User: My target is a putative peptidase from the Terrabacteria group, possibly just one domain of it.

Target sequence: MIIAIGGGELSTGQTLKIDKFIVSAAQKSNPKLLFIPTASLDSLGYIESVKKTYEGLGCRVEALCLVTSEYRKNEIRNLIFDSDIIYVGGGNTLFMMETWKKYQVDRYLTEVYRKGLVLSGFSAGAICWFLSGHSDSEYFTDKGNPEFIFVEGLGLIPYAVCPHYDEADRKSFDHMIQKRKEPGIALENMTALVYEKEEFKIIRCNKNNQAYIFKDGRKEKLPAIEL

Starting 84-residue minibinder: GERARRALRRLIIEIARYLNGFGDEAYRLLREVLRAASRGEDLSGVDPERVRRLLVRAAASDRDRRQLEEYARRFRETLERVNR

Predicted starting complex, target first:
């Protein structure tokens, strides 16, 4: 099962209903959650925020710190495979995907998906599960005229995704997706896509947040379950 | 001027890298300012106190709070130079 979050502030509880859904999906009273903070370069503040939220929900939380820690050859794999829940943090999607390839984390995450682990993530950590995602990565460079681009994910979900779709400048996704072969999904903040057995549904924290599908040149609002 | 706008863009990039997926509301607001600054748009409507509140609200620790308060101070000062 994959739960891909469109956006929202973890530390203030904006996504708490989705966070509770993630924990309940593990079907355990005390699930082990592995936080993967690669996209944030192992931000300590982010690790502390995830620990506060998910330990408060009954999880045992560990962090896989690929940037700041050294691991023996099998330790990375064991941390991933011994987990009940994987939560991938937001940040720099391109950096994360390159780093994962170096340490075979991309392969391990694909393998644990087939084992039925609960996979989840936010922003870059949502994009990584899809074929591709709408990304502002160029805005964080010295490029004179930055634009949105598509960044390739693991391809477990056969769609392109646009997170944060309720932001005004995310409407460039509507045009850009028309040029791609794959269909697209747009996720507003405080919505999530739940993907299981080649099917998906939309969950949301409140009625004001929407999700959309882009297929065959058409944009359609997706039905959503309010949590 | 142009020099102050470049300084503001670089500062916003620095702050966004620090936030790096936490502090989502602050990140989104700063990204909107970054785009406006990159396009040469008017920034007089940007509220530096709103930026400060969102940055500080994202803090998970006293260390983060101190760093985010320093960023908020630098943002206000740099924005004031842009808007002179």

What is the site like?

Model: It consists mostly of loops and short helical stretches. The target offers aromatic side chains, including Tyr46, Tyr139 and Phe140, among acidic ones such as Glu9, Glu48, Asp136 and Glu167. All structures and binding outcomes here come from computation, not measurement.

User: What does Arg17Tyr do in the binder's first helix?

Model: Predicted affinity increases greatly. Arginine hydrogen-bonds to the backbone of target Phe140, whereas tyrosine nestles against target Ser40, Leu41, Asn92 and Phe140 and hydrogen-bonds to Asn92. A ring with a polar tip seems to suit this partly greasy, partly polar patch. This variant becomes the best design so far.

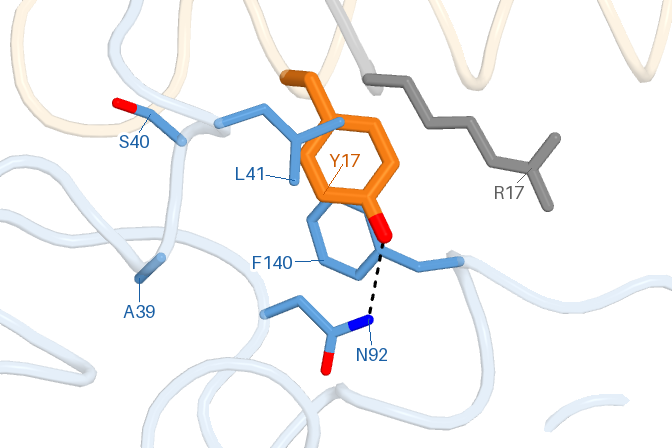
Arg17Tyr near target Ser40, Leu41, Asn92 and Phe140, with the old side chain gray, the new one orange and target residues blue. Only one of the repeated predictions is pictured each time, with dashes for its possible hydrogen bonds; the discussion ignores those that don't recur across predictions.

User: On top of that, what about Asn20Gly in the following loop, with Leu34Ile in helix 2?

Model: The pair comes out far ahead in the prediction, and both mutations are kept. Asn20 rests against target Gly90 and Gly91, while glycine only grazes Ser40, Tyr46 and Gly90. Isoleucine retains leucine's contact with target Tyr139. Glycine may let the loop settle better, as binder Gly21 gains a hydrogen bond to target Tyr46, but neither mutation can be credited alone.

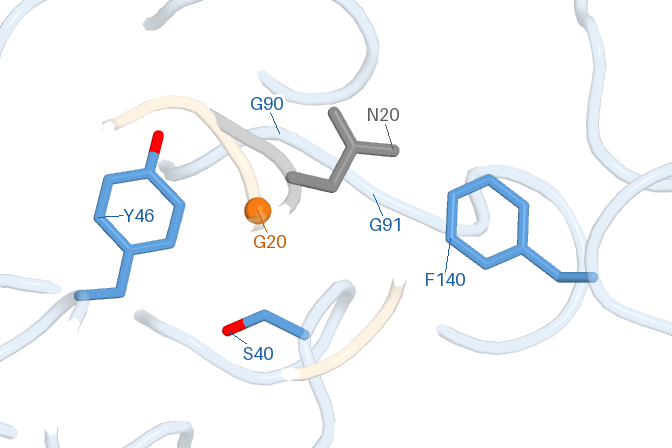
Asn20Gly with target Ser40, Tyr46, Gly90 and Gly91.

User: How does Asp24Leu fare in helix 2?

Model: Computed binding is about level with the best design so far, so aspartate stays. Both residues touch target Glu9 and Phe122 and hydrogen-bond to Glu9 through their backbone. Leucine removes a negative charge near target Glu167, but lost hydrogen bonds from binder Gly21 and Phe22 may offset that relief.

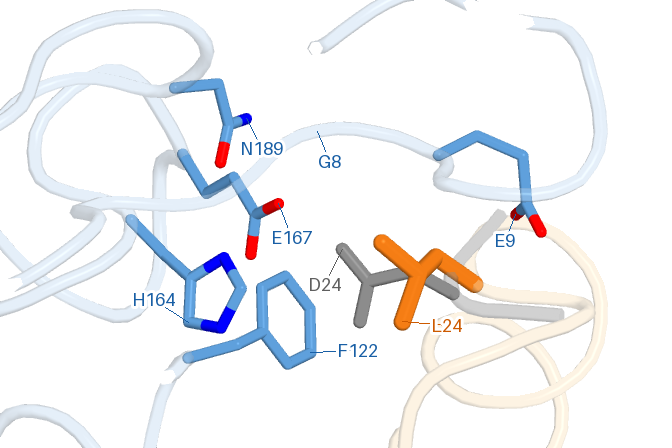
Asp24Leu with target Gly8, Glu9, Phe122 and Glu167.

User: And Arg35Lys, further along that helix?

Model: It is predicted to be harmless but no improvement, and is not kept. Arginine's hydrogen bond to target Tyr139 gives way to packing against that residue and a salt bridge with target Asp169, apparently an even trade.

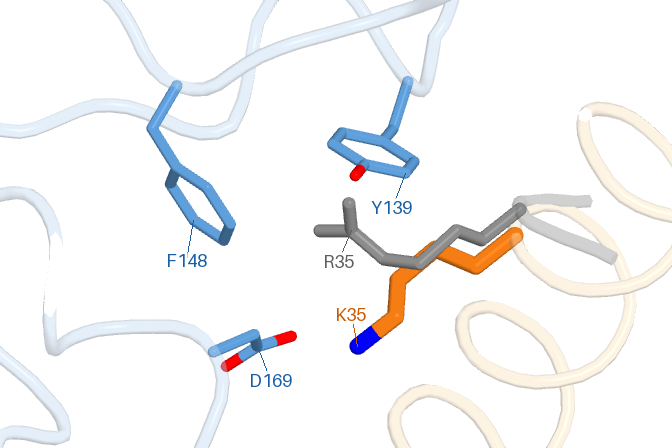
Arg35Lys with target Tyr139, Phe148 and Asp169.

User: What happens with Arg57Tyr in helix 3?

Model: Computed binding goes down, so arginine stays. Tyrosine still lies against target Thr12 but cannot reproduce the salt bridge with target Glu9, suggesting that the positive charge matters here.

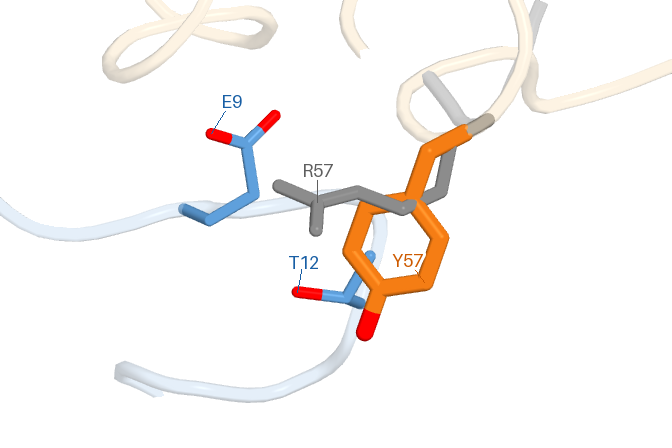
Arg57Tyr with target Glu9 and Thr12.

User: What about Asp64Glu in helix 4?

Model: This mutation is predicted to be harmful and is dropped. Aspartate already sits near the negative target Glu48. Glutamate adds contact with target Gly45 and a hydrogen bond to Ser49, but also presses against Glu48, so repulsion may outweigh those gains.

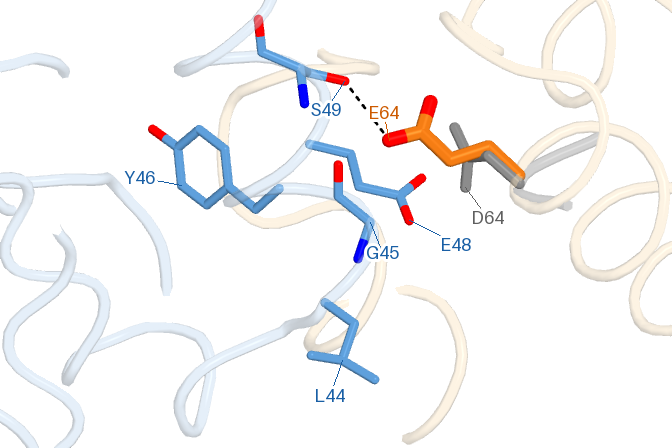
Asp64Glu with target Gly45, Glu48 and Ser49.

User: Suppose Arg28Thr in helix 2 comes with Ala58Leu in helix 3?

Model: That variant falls behind in the prediction, and neither mutation is kept. Threonine gives up arginine's salt bridge with target Glu167 and finds no lasting partner. Leucine preserves alanine's backbone hydrogen bond to target Ser11 and adds contact with Glu9. The missing salt bridge is a plausible cause, though the effects cannot be separated.

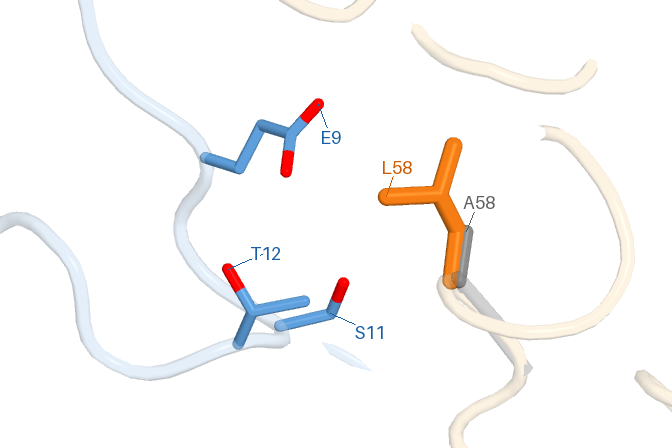
Ala58Leu with target Glu9, Ser11 and Thr12.

User: How about Asp24Leu together with Arg63Gln in helix 4?

Model: Predicted affinity hardly moves, so the best design so far stands. Leu24 touches target Gly8 and Phe122 and keeps the backbone bond to Glu9, while glutamine loses arginine's salt bridge with target Glu48. Since Asp24Leu alone is also neutral, that bridge seems dispensable in this setting.

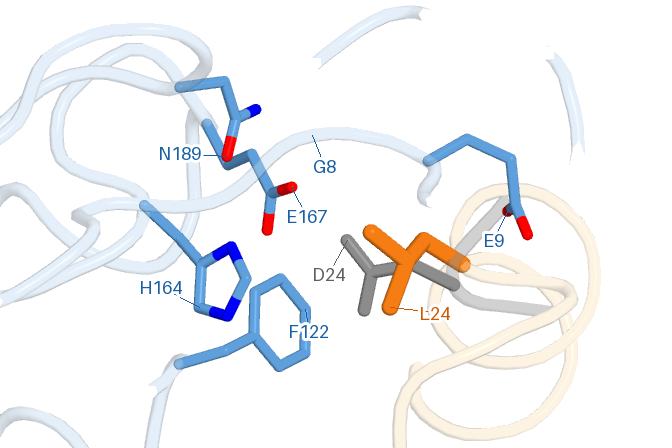
Asp24Leu near target Gly8, Glu9 and Phe122.

User: What does Leu19Tyr do at the end of helix 1?

Model: Predicted affinity decreases sharply, and leucine stays. Either residue merely brushes target Tyr46, so direct contacts do not explain the drop. Nearby, binder Gly21 and Phe22 lose backbone hydrogen bonds, and Phe22 now meets target Asp136 and Phe140, which suggests a rearranged loop.

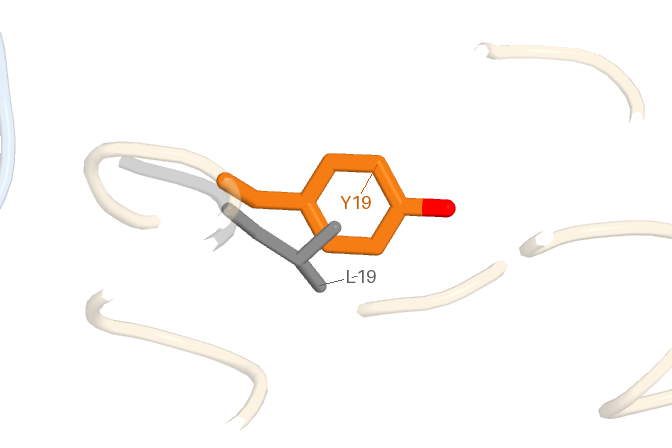
Leu19Tyr, with no target residue close enough to be drawn.

User: And Arg9Ile in helix 1 with Ile34Tyr in helix 2?

Model: Together they are predicted to be very harmful, and both are discarded. Beforehand, Arg9 hydrogen-bonds to the backbone of target Thr141 and Lys143, and Ile34 leans on target Tyr139. The variant cannot be placed reliably on the target, leaving its contacts and each mutation's role unknown.

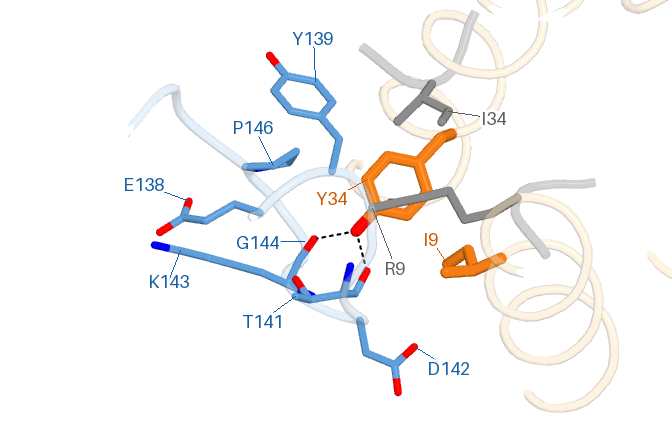
Arg9Ile and Ile34Tyr with target Tyr139, Thr141, Asp142 and Lys143.

User: What if Tyr17Arg restores the starting residue?

Model: Computed binding goes down steeply, so tyrosine stays. Arginine touches only target Leu41, giving up the packing against Ser40, Asn92 and Phe140 and the hydrogen bond to Asn92. This supports the idea that tyrosine anchors helix 1.

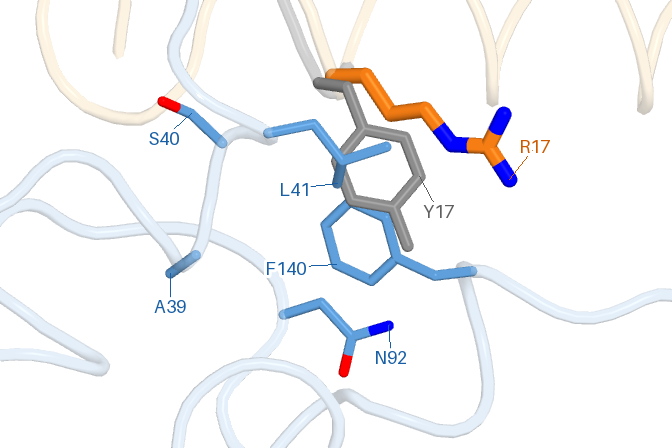
Tyr17Arg with target Ser40, Leu41, Asn92 and Phe140.

User: How do Phe22Met in the first loop and Ala58Ser in helix 3 fare?

Model: They roughly tie with the best design so far in the prediction and are not adopted. Methionine preserves phenylalanine's backbone bonds to target Ser11 and its packing against Gly45, Tyr46 and Ser49, so another hydrophobic side chain may serve here. Serine loses alanine's backbone bond to target Ser11, while new hydrogen bonds from binder Gly21 and Asp24 may compensate.

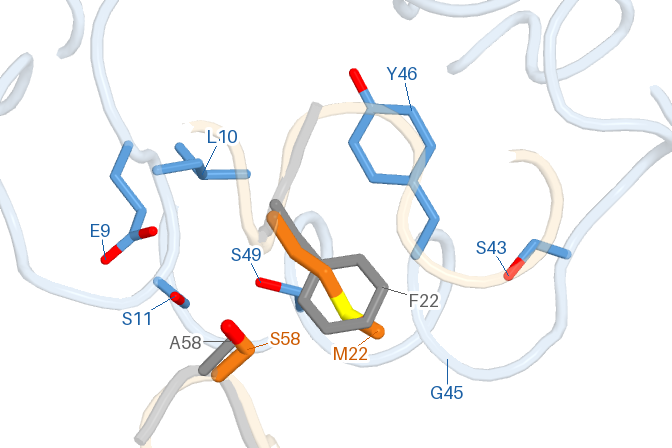
Phe22Met and Ala58Ser with target Ser11, Gly45, Tyr46 and Ser49.

User: What about Ala16Leu in helix 1?

Model: It is predicted to be helpful and joins the best design so far. Both residues contact target Phe140, but the larger leucine probably covers the ring more fully. Contacts shift elsewhere too, with binder Asp24 gaining a hydrogen bond to the backbone of target Gly8.

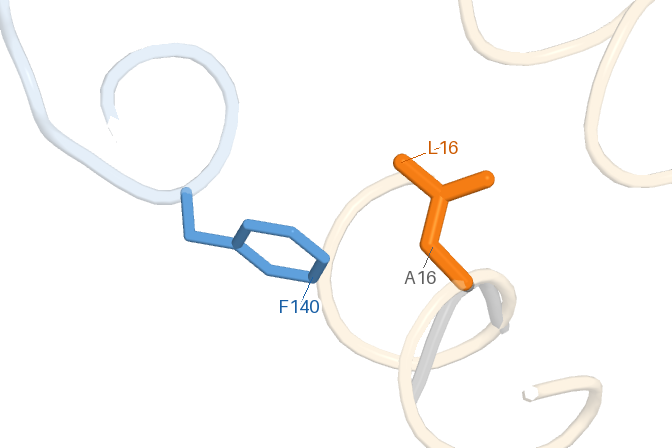
Ala16Leu with target Phe140.

User: And Arg9Met in the same helix?

Model: Predicted affinity decreases, so arginine stays. Methionine rests against target Asp142, but its side chain cannot donate arginine's hydrogen bonds to the backbone of target Thr141, Asp142 and Lys143. Length alone appears insufficient for this loop.

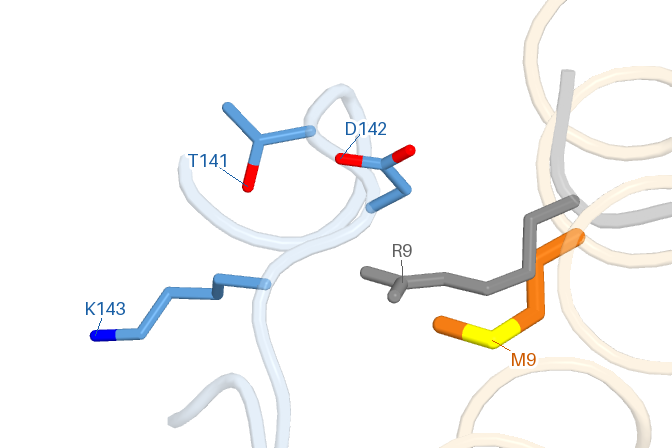
Arg9Met with target Thr141, Asp142 and Lys143.

User: What does Leu16Tyr do?

Model: It comes out behind in the prediction, and leucine stays. Tyrosine keeps the contact with target Phe140 and also reaches Tyr139, yet binder Ser38 and Arg39 lose contacts with target Pro146 and Asn145, respectively. The bulkier ring may nudge the end of helix 2 away.

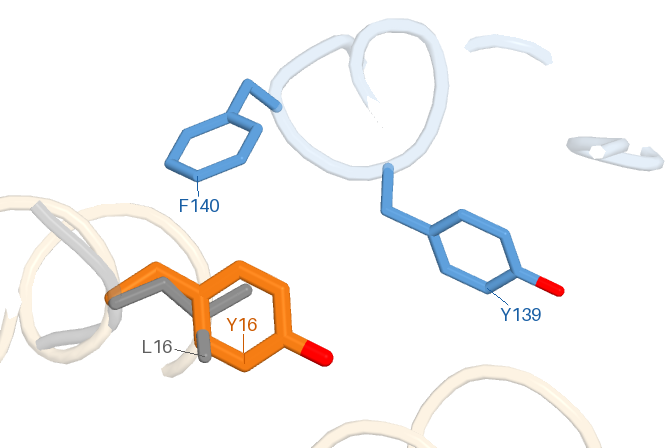
Leu16Tyr with target Tyr139 and Phe140.

User: Which design is best overall?

Model: The variant carrying Ala16Leu, Arg17Tyr, Asn20Gly and Leu34Ile, whose predicted binding is far better than the start's and whose interface is modelled with confidence.

Its sequence: GERARRALRRLIIEILYYLGGFGDEAYRLLREVIRAASRGEDLSGVDPERVRRLLVRAAASDRDRRQLEEYARRFRETLERVNR

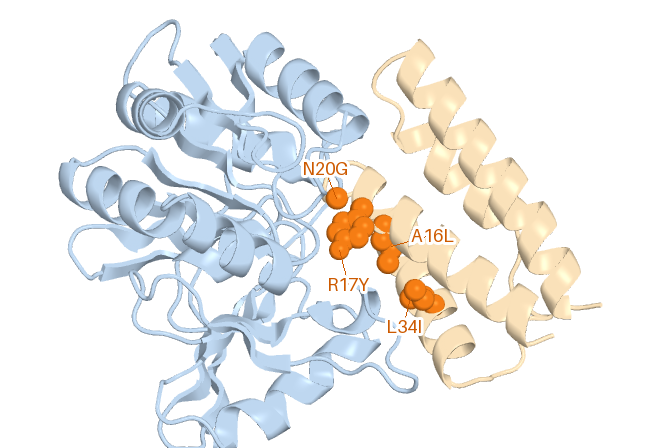
The final complex, with the target pale blue, the binder pale orange and side chains that differ from the start as orange spheres.

User: So what does this target want from a binder?

Model: In helix 1, the predictions favor tyrosine at 17 to pack and hydrogen-bond around target Asn92, a medium-sized hydrophobic residue like leucine at 16 against target Phe140, and arginine at 9 to bond with the target's backbone. They also favor Gly20 and Ile34 in the binder, though only as a pair, and a loop whose backbone meets target Ser11 and Tyr46, with a hydrophobic side chain at 22.

Binder Arg57 and probably Arg28 are preferred beside target Glu9 and Glu167. Binder Arg31 forms salt bridges with target Asp136, Glu167 and Asp169, although no variant tests it. Binder positions 24, 35 and 63 look more tolerant.

The predictions argue against tyrosine at 16, 19 or 57, arginine at 17, methionine at 9, and a longer acidic side chain at 64 beside target Glu48. Extra contacts alone do not ensure better computed binding, particularly when they crowd like charges or come at the cost of existing hydrogen bonds.